# Tuning a nanobody against a DUF35 domain protein

The surface covered by this nanobody is a patch of short strands and their neighbouring loops on a DUF35 domain-containing protein from Myxococcia. It offers a histidine, some small nonpolar side chains, exposed backbone groups and acidic loop residues. The nanobody meets it with all three complementarity-determining regions (CDRs) and part of its framework.

Target sequence: MPANPLDTFTNQAVKVFGNEASREYQRRLKDDRTLCGTHCGSCGRTAFPPRDFCPDCFSGDCSWVAIGDGATLYAFTTQHRGLRFTAPDVIGVVNVPDVGLIVTPLSGRLDELEIGQAMKPEVVDINEKLSTHRFIPA

Starting nanobody: QVQLVETGGGLVQPGGSLRLSCTASGFTISDKSGTWYRQAPGKQRELVAVIMSSGSNTNYTDSVRGRFTISRDNTKNMVYLQMNSLKPEDTAVYYCSVGRNSSWGQGTQVTVSS

Computed backbone of the complex, before any changes:
């Protein structure tokens, strides 16, 4: 069983990313410290989460691209989870160039977040094997 | 109205160079990818090069890697394709796209022949 709540979050993240695209996403986060999406060479869509095929046109002509530069805060929740013990997670929406709106964990003080402010991706190590992403004030 | 206009094509000898321009009007390209495609007679349209919104993340089809350079100027709302060391195989109509493709323009003809 997990030794602390962060171990629980790690197990949930692994369950969400259990296919070939998810393994490559994890490798790029962990090894390259890079948040990536996939660009479709057939229709031009840049998708997040990354996919082995385009979610719009189903082409397999997808390539991995770094994303997140130039992101801006679009929305965030002001409600803290009443049962949260381990981290003051804020869930928000960032507008990510190339991709569009992404729902993502944020870091930053709730009283200091402003809609429209510059945001950047941050790679967060959960444990020795797994990393995740969040967005933080740039 | 939303438009993409390709310019800069022409007739050139093998080994020559051309610079294509894609001018966007009616919308801003700064948060969107830019892509060049080409279509040779009797062939399917193919991706040539892509540049992401930041300008630093690019990719190319293998046949043009090292010879073509995609670039962008967000302040002018433009995407470019510098084509060097041109070969007869590069002969095609070149089309640009910004973000997800919605429709194709007329393109610009590039002809490489002696």
């Amino acid at each position: 069983m997990p030794a602390n709540p962060l171990d629980t979050f790690t197990n949930q993240a692994v369950k969400v990313f259990g296919n070939e695209a998810s393994r490559e996403y994890q490798r790029r986060l962990k090894d390259d410290r890079t948040l990536c999406g996939t660009h479709c060479g057939s229709c031009g869509r840049t998708a997040f989460p990354p996919r082995d095929f385009c979610p719009d046109c189903f082409s397999g002509d997808c390539s991995w691209v770094a994303i997140g530069d130039g992101a801006t805060l679009y929305a965030f929740t002001t409600q803290h989870r009443g049962l949260r013990f381990t981290a003051p997670d804020v869930i928000g929406v960032v507008n990510v160039p190339d991709v569009g709106l992404i729902v993502t964990p944020l870091s930053g003080r709730l009283d200091e977040l402003e809609i429209g402010q510059a945001m950047k991706p941050e790679v967060v190590d959960i444990n020795e094997k797994l990393s995740t992403h969040r967005f933080i004030p740039a | 109205q939303v438009q993409l206009v390709e310019t800069g094509g022409g007739l050139v000898q093998p080994g020559g160079s051309l610079r294509l321009s894609c001018t966007a009007s009616g919308f801003t390209i700064s948060d969107k990818s830019g892509t060049w495609y080409r279509q040779a007679p009797g062939k399917q349209r193919e991706l040539v090069a892509v540049i992401m919104s930041s300008g630093s993340n690019t990719n190319y089809t293998d046949s043009v890697r090292g010879r073509f350079t995609i670039s962008r100027d967000n302040t002018k709302n433009m995407v470019y394709l510098q084509m060097n060391s041109l070969k007869p195989e590069d002969t095609a109509v070149y089309y640009c796209s910004v973000g997800r493709n919605s429709s194709w323009g007329q393109g610009t003809q590039v002809t490489v022949s002696s």

Nothing here is measured: the structures and all effects on binding are a model's predictions. Residues are numbered sequentially along each chain, not by an antibody scheme. Each design is built on and compared with the baseline, the best binder so far. Every change is in the nanobody.

## S53Y

Binder S53, in CDR2, hydrogen-bonds to target D98 through both its backbone and its side chain. Relative to the starting nanobody, S53Y is likely to be very detrimental to binding.

The variant has no reliable docked structure, so its contacts are unknown. Tyrosine keeps a hydroxyl but carries it at the far end of a ring, probably too far out to replace that of serine. The baseline stands.

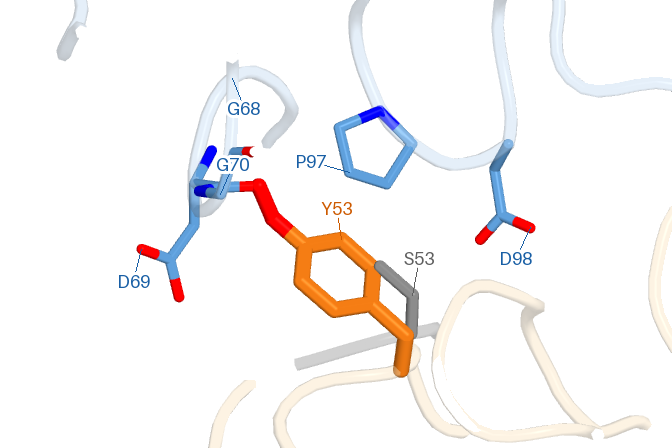
S53Y near target D69, P97 and D98, with the old side chain in gray, the new one in orange and target residues in blue. Throughout, dashed lines are the polar contacts of just the one model drawn; the text goes by what most predictions agree on, which may be fewer bonds.

## N57Q

Binder N57, also in CDR2, only grazes the target strand at V65 and A66. If N57Q is made, the baseline is predicted to be outperformed.

Q57 rests against both residues and forms a hydrogen bond with the backbone of A66. Glutamine has the same amide as asparagine on a chain one methylene longer, and that reach seems to close the gap. N57Q joins the baseline.

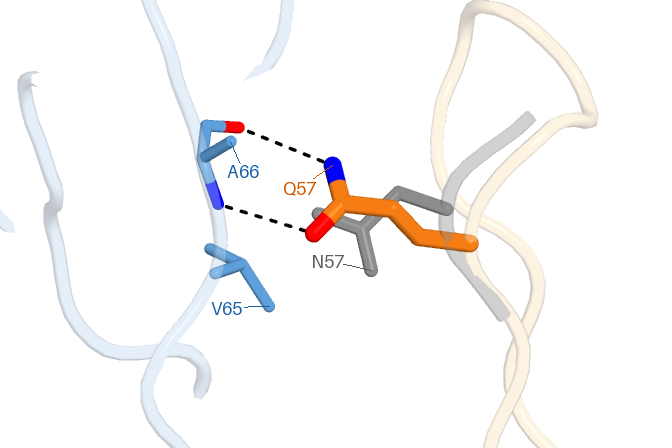
N57Q beside target V65 and A66.

## N101M

In CDR3, binder N101 lies against target C43 and hydrogen-bonds to its backbone through both main chain and side chain. The predicted affinity of the N101M variant comes out behind the baseline.

M101 makes only glancing contact with C43, and binder Q57 also loses its packing against target V65. Methionine cannot replace the amide's hydrogen bonding, which may be what seats CDR3 against this loop. N101 is retained.

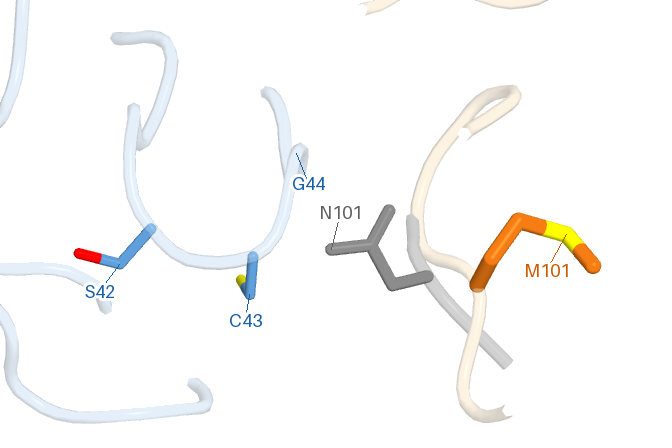
N101M beside target S42, C43 and G44.

## T35H/S53M

Binder T35, in CDR1, just brushes target H39, while S53 bonds to target D98. T35H/S53M is a large predicted loss for binding.

No dependable complex emerges. Methionine removes the hydroxyl at 53 and histidine adds a ring at 35, but the damage cannot be assigned to either alone. Neither is kept.

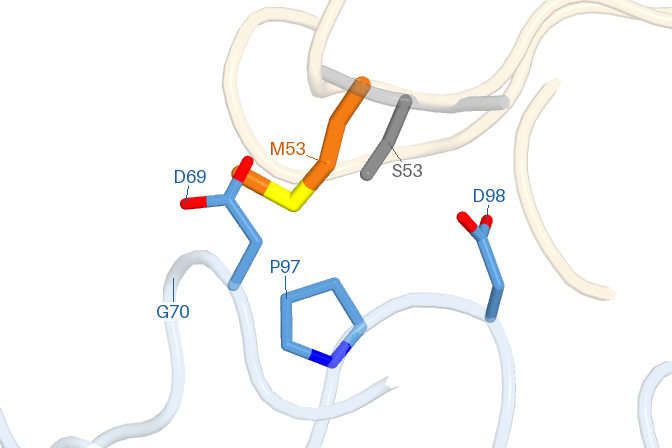
The S53M change of this pair, near target D69, P97 and D98.

## S33Y/M52P

The backbone of binder S33, in CDR1, hydrogen-bonds to target D98. Binder M52, in CDR2, nestles among target H39, T46, V65 and D98. The computed verdict on S33Y/M52P is much poorer binding.

The model cannot place this variant with confidence. Proline lacks methionine's reach and constrains the backbone just before S53, while tyrosine may crowd the approach to D98. Either could be responsible, and both are dropped.

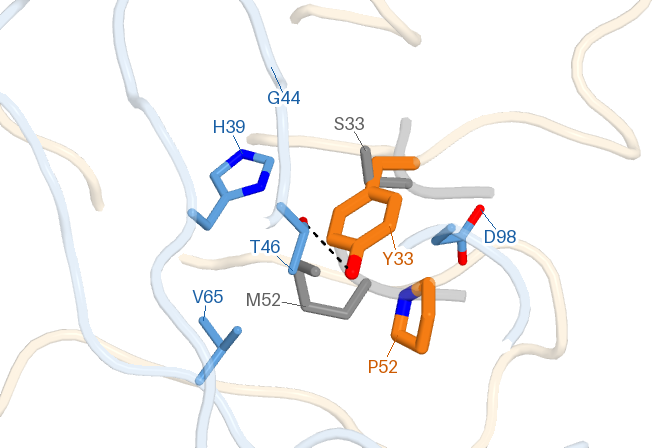
S33Y/M52P with target H39, T46, V65 and D98.

## S53N/Q57R

These changes replace the binder serine that bonds to target D98 and the glutamine that lies along target V65 and A66. With S53N/Q57R, the nanobody is expected to grip the target far less well.

Its position on the target becomes uncertain. Both new side chains can form hydrogen bonds, but each is larger than the one it replaces, so polarity alone seems insufficient. Their effects are not separated, and the baseline stays.

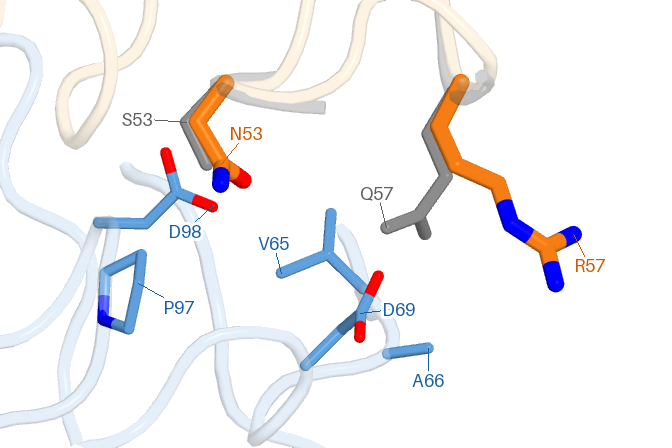
S53N/Q57R laid onto the baseline's pose, near target V65, A66 and D98.

## K32R/S53K

Binder K32, in CDR1, has only marginal contact with target D98, the hydrogen-bonding partner of S53. K32R/S53K is likely to be strongly detrimental to binding relative to the baseline.

No trustworthy binding geometry results. K32R preserves charge, so the long lysine at 53 is the more natural suspect, although this pair cannot prove it. Both changes are set aside.

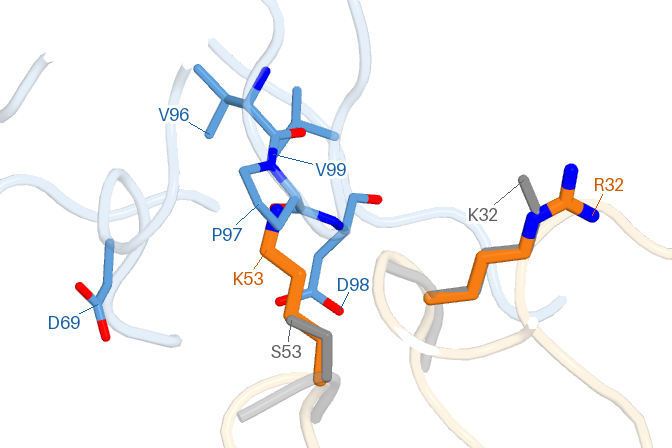
K32R/S53K laid onto the baseline's pose, near target D69, P97 and D98.

## T35K

Binder T35, which sits at the edge of contact with target H39, now changes on its own. If T35K is made, the baseline is predicted to remain by far the better binder.

The variant fails to settle into a convincing complex. A residue that contributes little can still have limited room, and lysine may be too long here or may bring its charge too near target R45. T35 stays for this baseline.

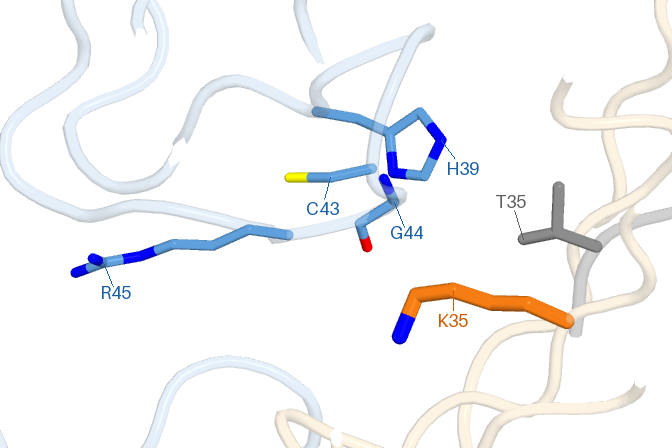
T35K near target H39, G44 and R45.

## R100I

Binder R100, in CDR3, lies against target R45 and D56 and forms a salt bridge with D56. The modelled affinity of the R100I variant comes out far behind the baseline.

There is no reliable structure to inspect. Isoleucine is short, branched and uncharged, so the likeliest explanation is that D56 loses its partner. R100 is retained.

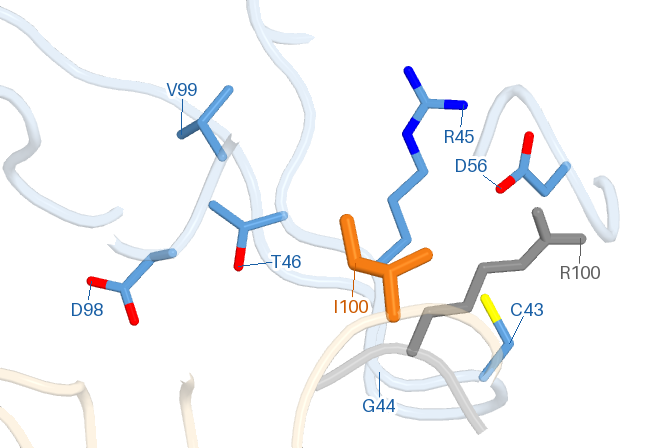
R100I laid onto the baseline's pose, near target R45 and D56.

## S53R

This change puts arginine in place of binder S53, whose hydroxyl and backbone engage target D98. S53R is predicted to be a heavy loss for binding.

Again the docking is uncertain. A positive charge might seem suited to a site near target D98 and D69, but arginine, like tyrosine, is much larger than serine. The site appears to need a short hydrogen-bond donor more than an opposite charge. The baseline keeps S53.

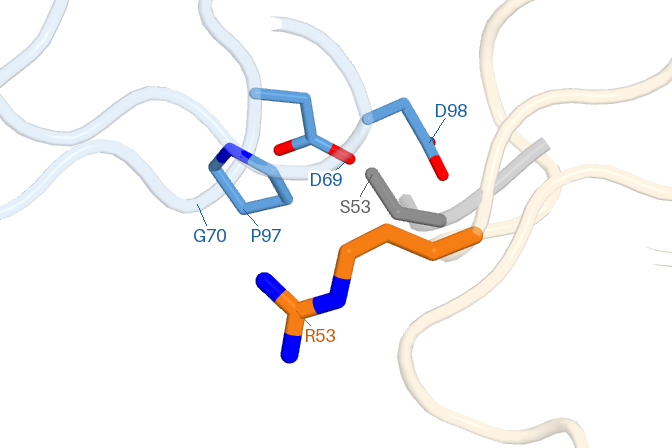
S53R near target D69, P97 and D98.

## Q57D

Binder Q57 covers target V65 and A66 and hydrogen-bonds to the A66 backbone. The prediction for Q57D is much poorer binding.

D57 still bonds to that backbone, but the packing is gone. Aspartate is as short as the original asparagine and is also charged, probably a poor match for these nonpolar side chains. The hydrogen bond alone does not appear to account for glutamine's advantage. Q57 stays.

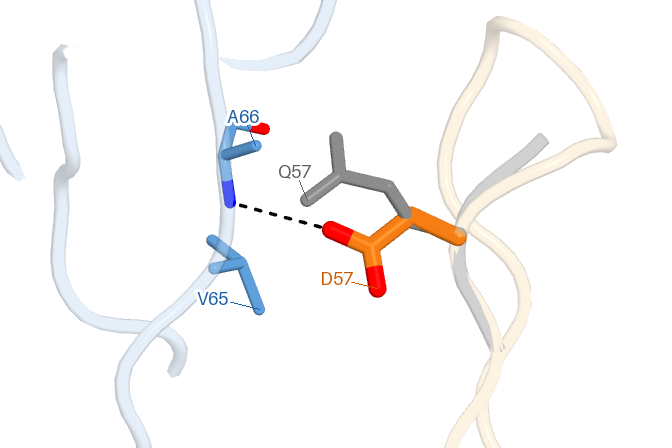
Q57D beside target V65 and A66, with the baseline binder laid onto the new pose.

## S53R/G99D

Binder G99, in CDR3, lightly touches target C43 and G44, and here it changes together with the D98 partner S53. With S53R/G99D, the nanobody is expected to hold the target far more weakly.

No credible complex forms in the model. S53R is already very damaging alone, so this shows only that G99D does not rescue it. Neither change is carried forward.

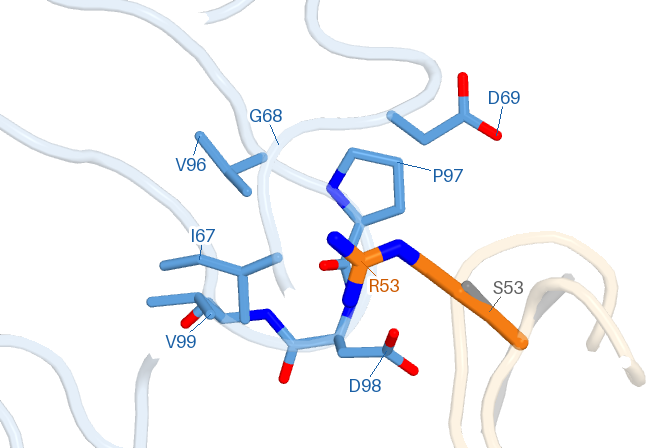
The S53R change of this pair, laid onto the baseline's pose near target D69, P97 and D98.

## R100N

Asparagine now replaces binder R100, which contacts target R45 and pairs with the charge of target D56. Relative to the baseline, R100N is likely to harm binding severely.

N100 still lies against R45 and hydrogen-bonds to D56, but the salt bridge and the packing against D56 disappear. Together with R100I, this suggests that the position needs arginine's charge and reach, which neither a hydrophobic nor a neutral polar side chain supplies. R100 remains.

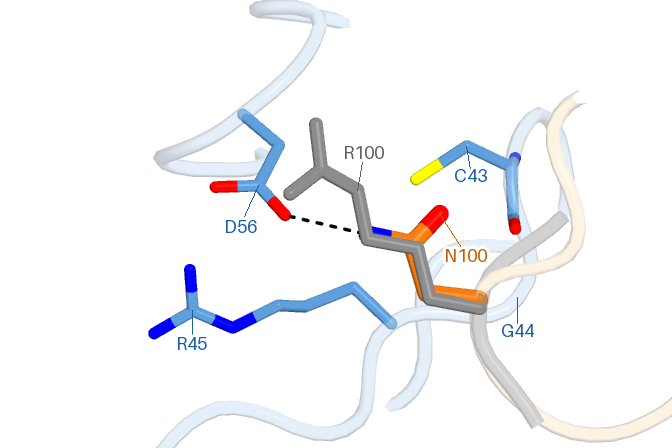
R100N with target G44, R45 and D56.

## S33R/S53N

Binder S33 and S53 converge on target D98 from CDR1 and CDR2. If S33R/S53N is made, the baseline is predicted to be much the stronger binder.

The variant cannot be confidently positioned. Enlarging both serines may prevent their backbones from approaching D98, though the share due to each is unknown. Both serines are kept.

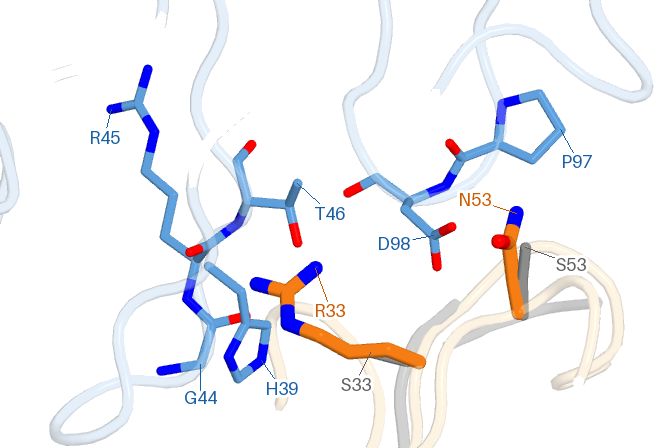
S33R/S53N laid onto the baseline's pose, near target H39, T46 and D98.

## D31V

Binder D31, in CDR1, rests on target P97 and shares a backbone-to-backbone hydrogen bond with target D98. The predicted affinity of the D31V variant comes out ahead of the baseline.

V31 makes the same contacts, so they do not explain the gain. Plausibly, valine removes an unfavourable negative charge near D98 and offers proline a more compatible neighbour. D31V joins N57Q in the baseline.

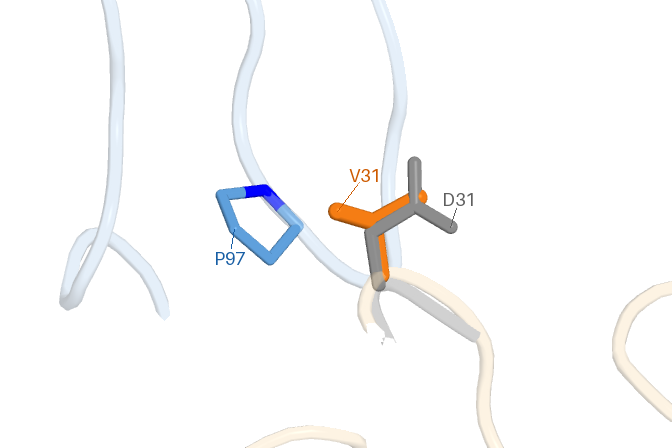
D31V beside target P97.

## V31A/T35N

Binder V31 touches target P97 and bonds through its backbone to target D98, while binder T35 scarcely reaches target H39. V31A/T35N is a predicted gain for binding.

A31 gives up the P97 packing but keeps the backbone bond, and N35 now hydrogen-bonds to H39. Elsewhere, framework Y37 gains contact with target S42, while binder N101 loses its packing on target C43 and a hydrogen bond to the S42 backbone. A compact amide may suit H39 where lysine does not, but neither change is tested alone, so the credit belongs to the pair. Both enter the baseline.

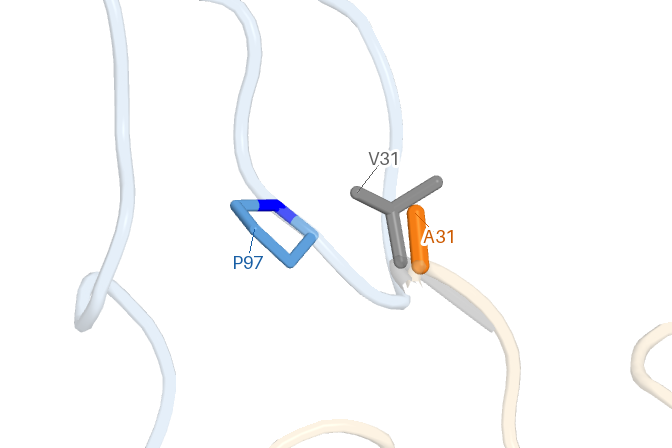
The V31A change of this pair, beside target P97.

## S53G/R100L

Binder S53 hydrogen-bonds to target D98, and binder R100 forms the salt bridge with target D56. The computed verdict on S53G/R100L is far poorer binding.

The complex is no longer reliably defined. Glycine removes the hydroxyl and leucine removes the charge. Since other replacements of R100 are very costly alone, this design cannot show whether glycine is tolerated at 53. The baseline is unchanged.

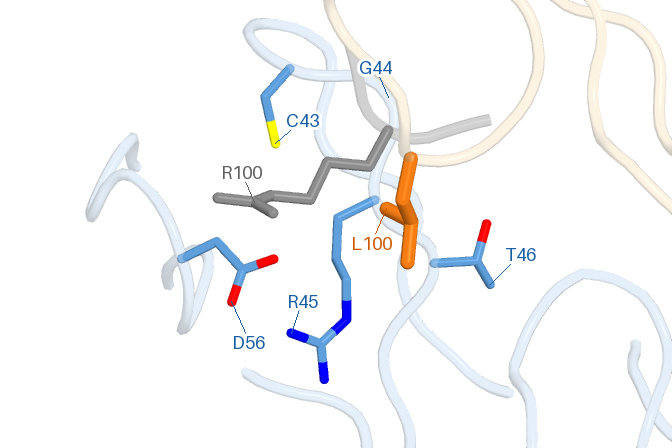
The R100L change of this pair, laid onto the baseline's pose near target R45 and D56.

## The resulting nanobody

The best design carries D31A/T35N/N57Q relative to the start. It is predicted to bind far better than the starting nanobody, and its interface is modelled with confidence.

Final sequence: QVQLVETGGGLVQPGGSLRLSCTASGFTISAKSGNWYRQAPGKQRELVAVIMSSGSQTNYTDSVRGRFTISRDNTKNMVYLQMNSLKPEDTAVYYCSVGRNSSWGQGTQVTVSS

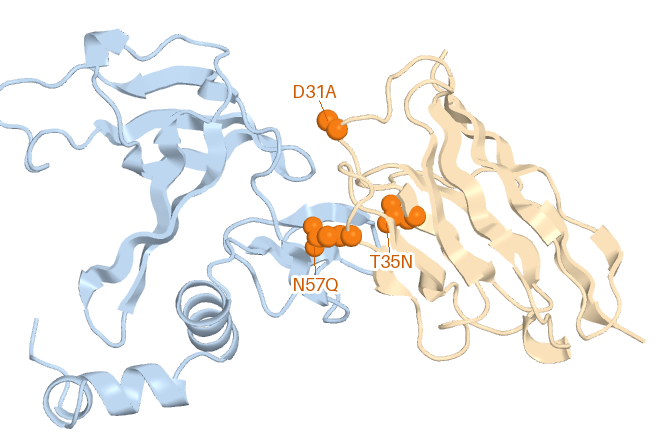
The final complex, with the target in pale blue, the binder in pale orange and the side chains that differ from the start as orange spheres.

## What this target wants from a binder

The predictions favor keeping the partners of the target's aspartates. Target D98 takes hydrogen bonds from the binder backbone at 31, 33 and 53, and from the small hydroxyl side chain of S53. Target D56 calls for a long, positively charged partner, supplied by R100.

Along the strands, the predictions favor glutamine at binder 57, long enough to cover target V65 and A66 while bonding to the backbone. They also favor a small uncharged residue at 31, with alanine there accompanied by N35, which bonds to target H39. Asparagine is preferred to methionine at 101, beside target C43. Binder M52 and V50 provide packing around H39, and framework Y37 and L47 cover target G41, though none of these four is varied alone.

The changes to avoid, on these predictions, are bulky side chains at 53, neutral ones at 100, lysine at 35, and aspartate at 31 or 57. The modelled gains come from modest adjustments of length and charge around an intact set of polar anchors.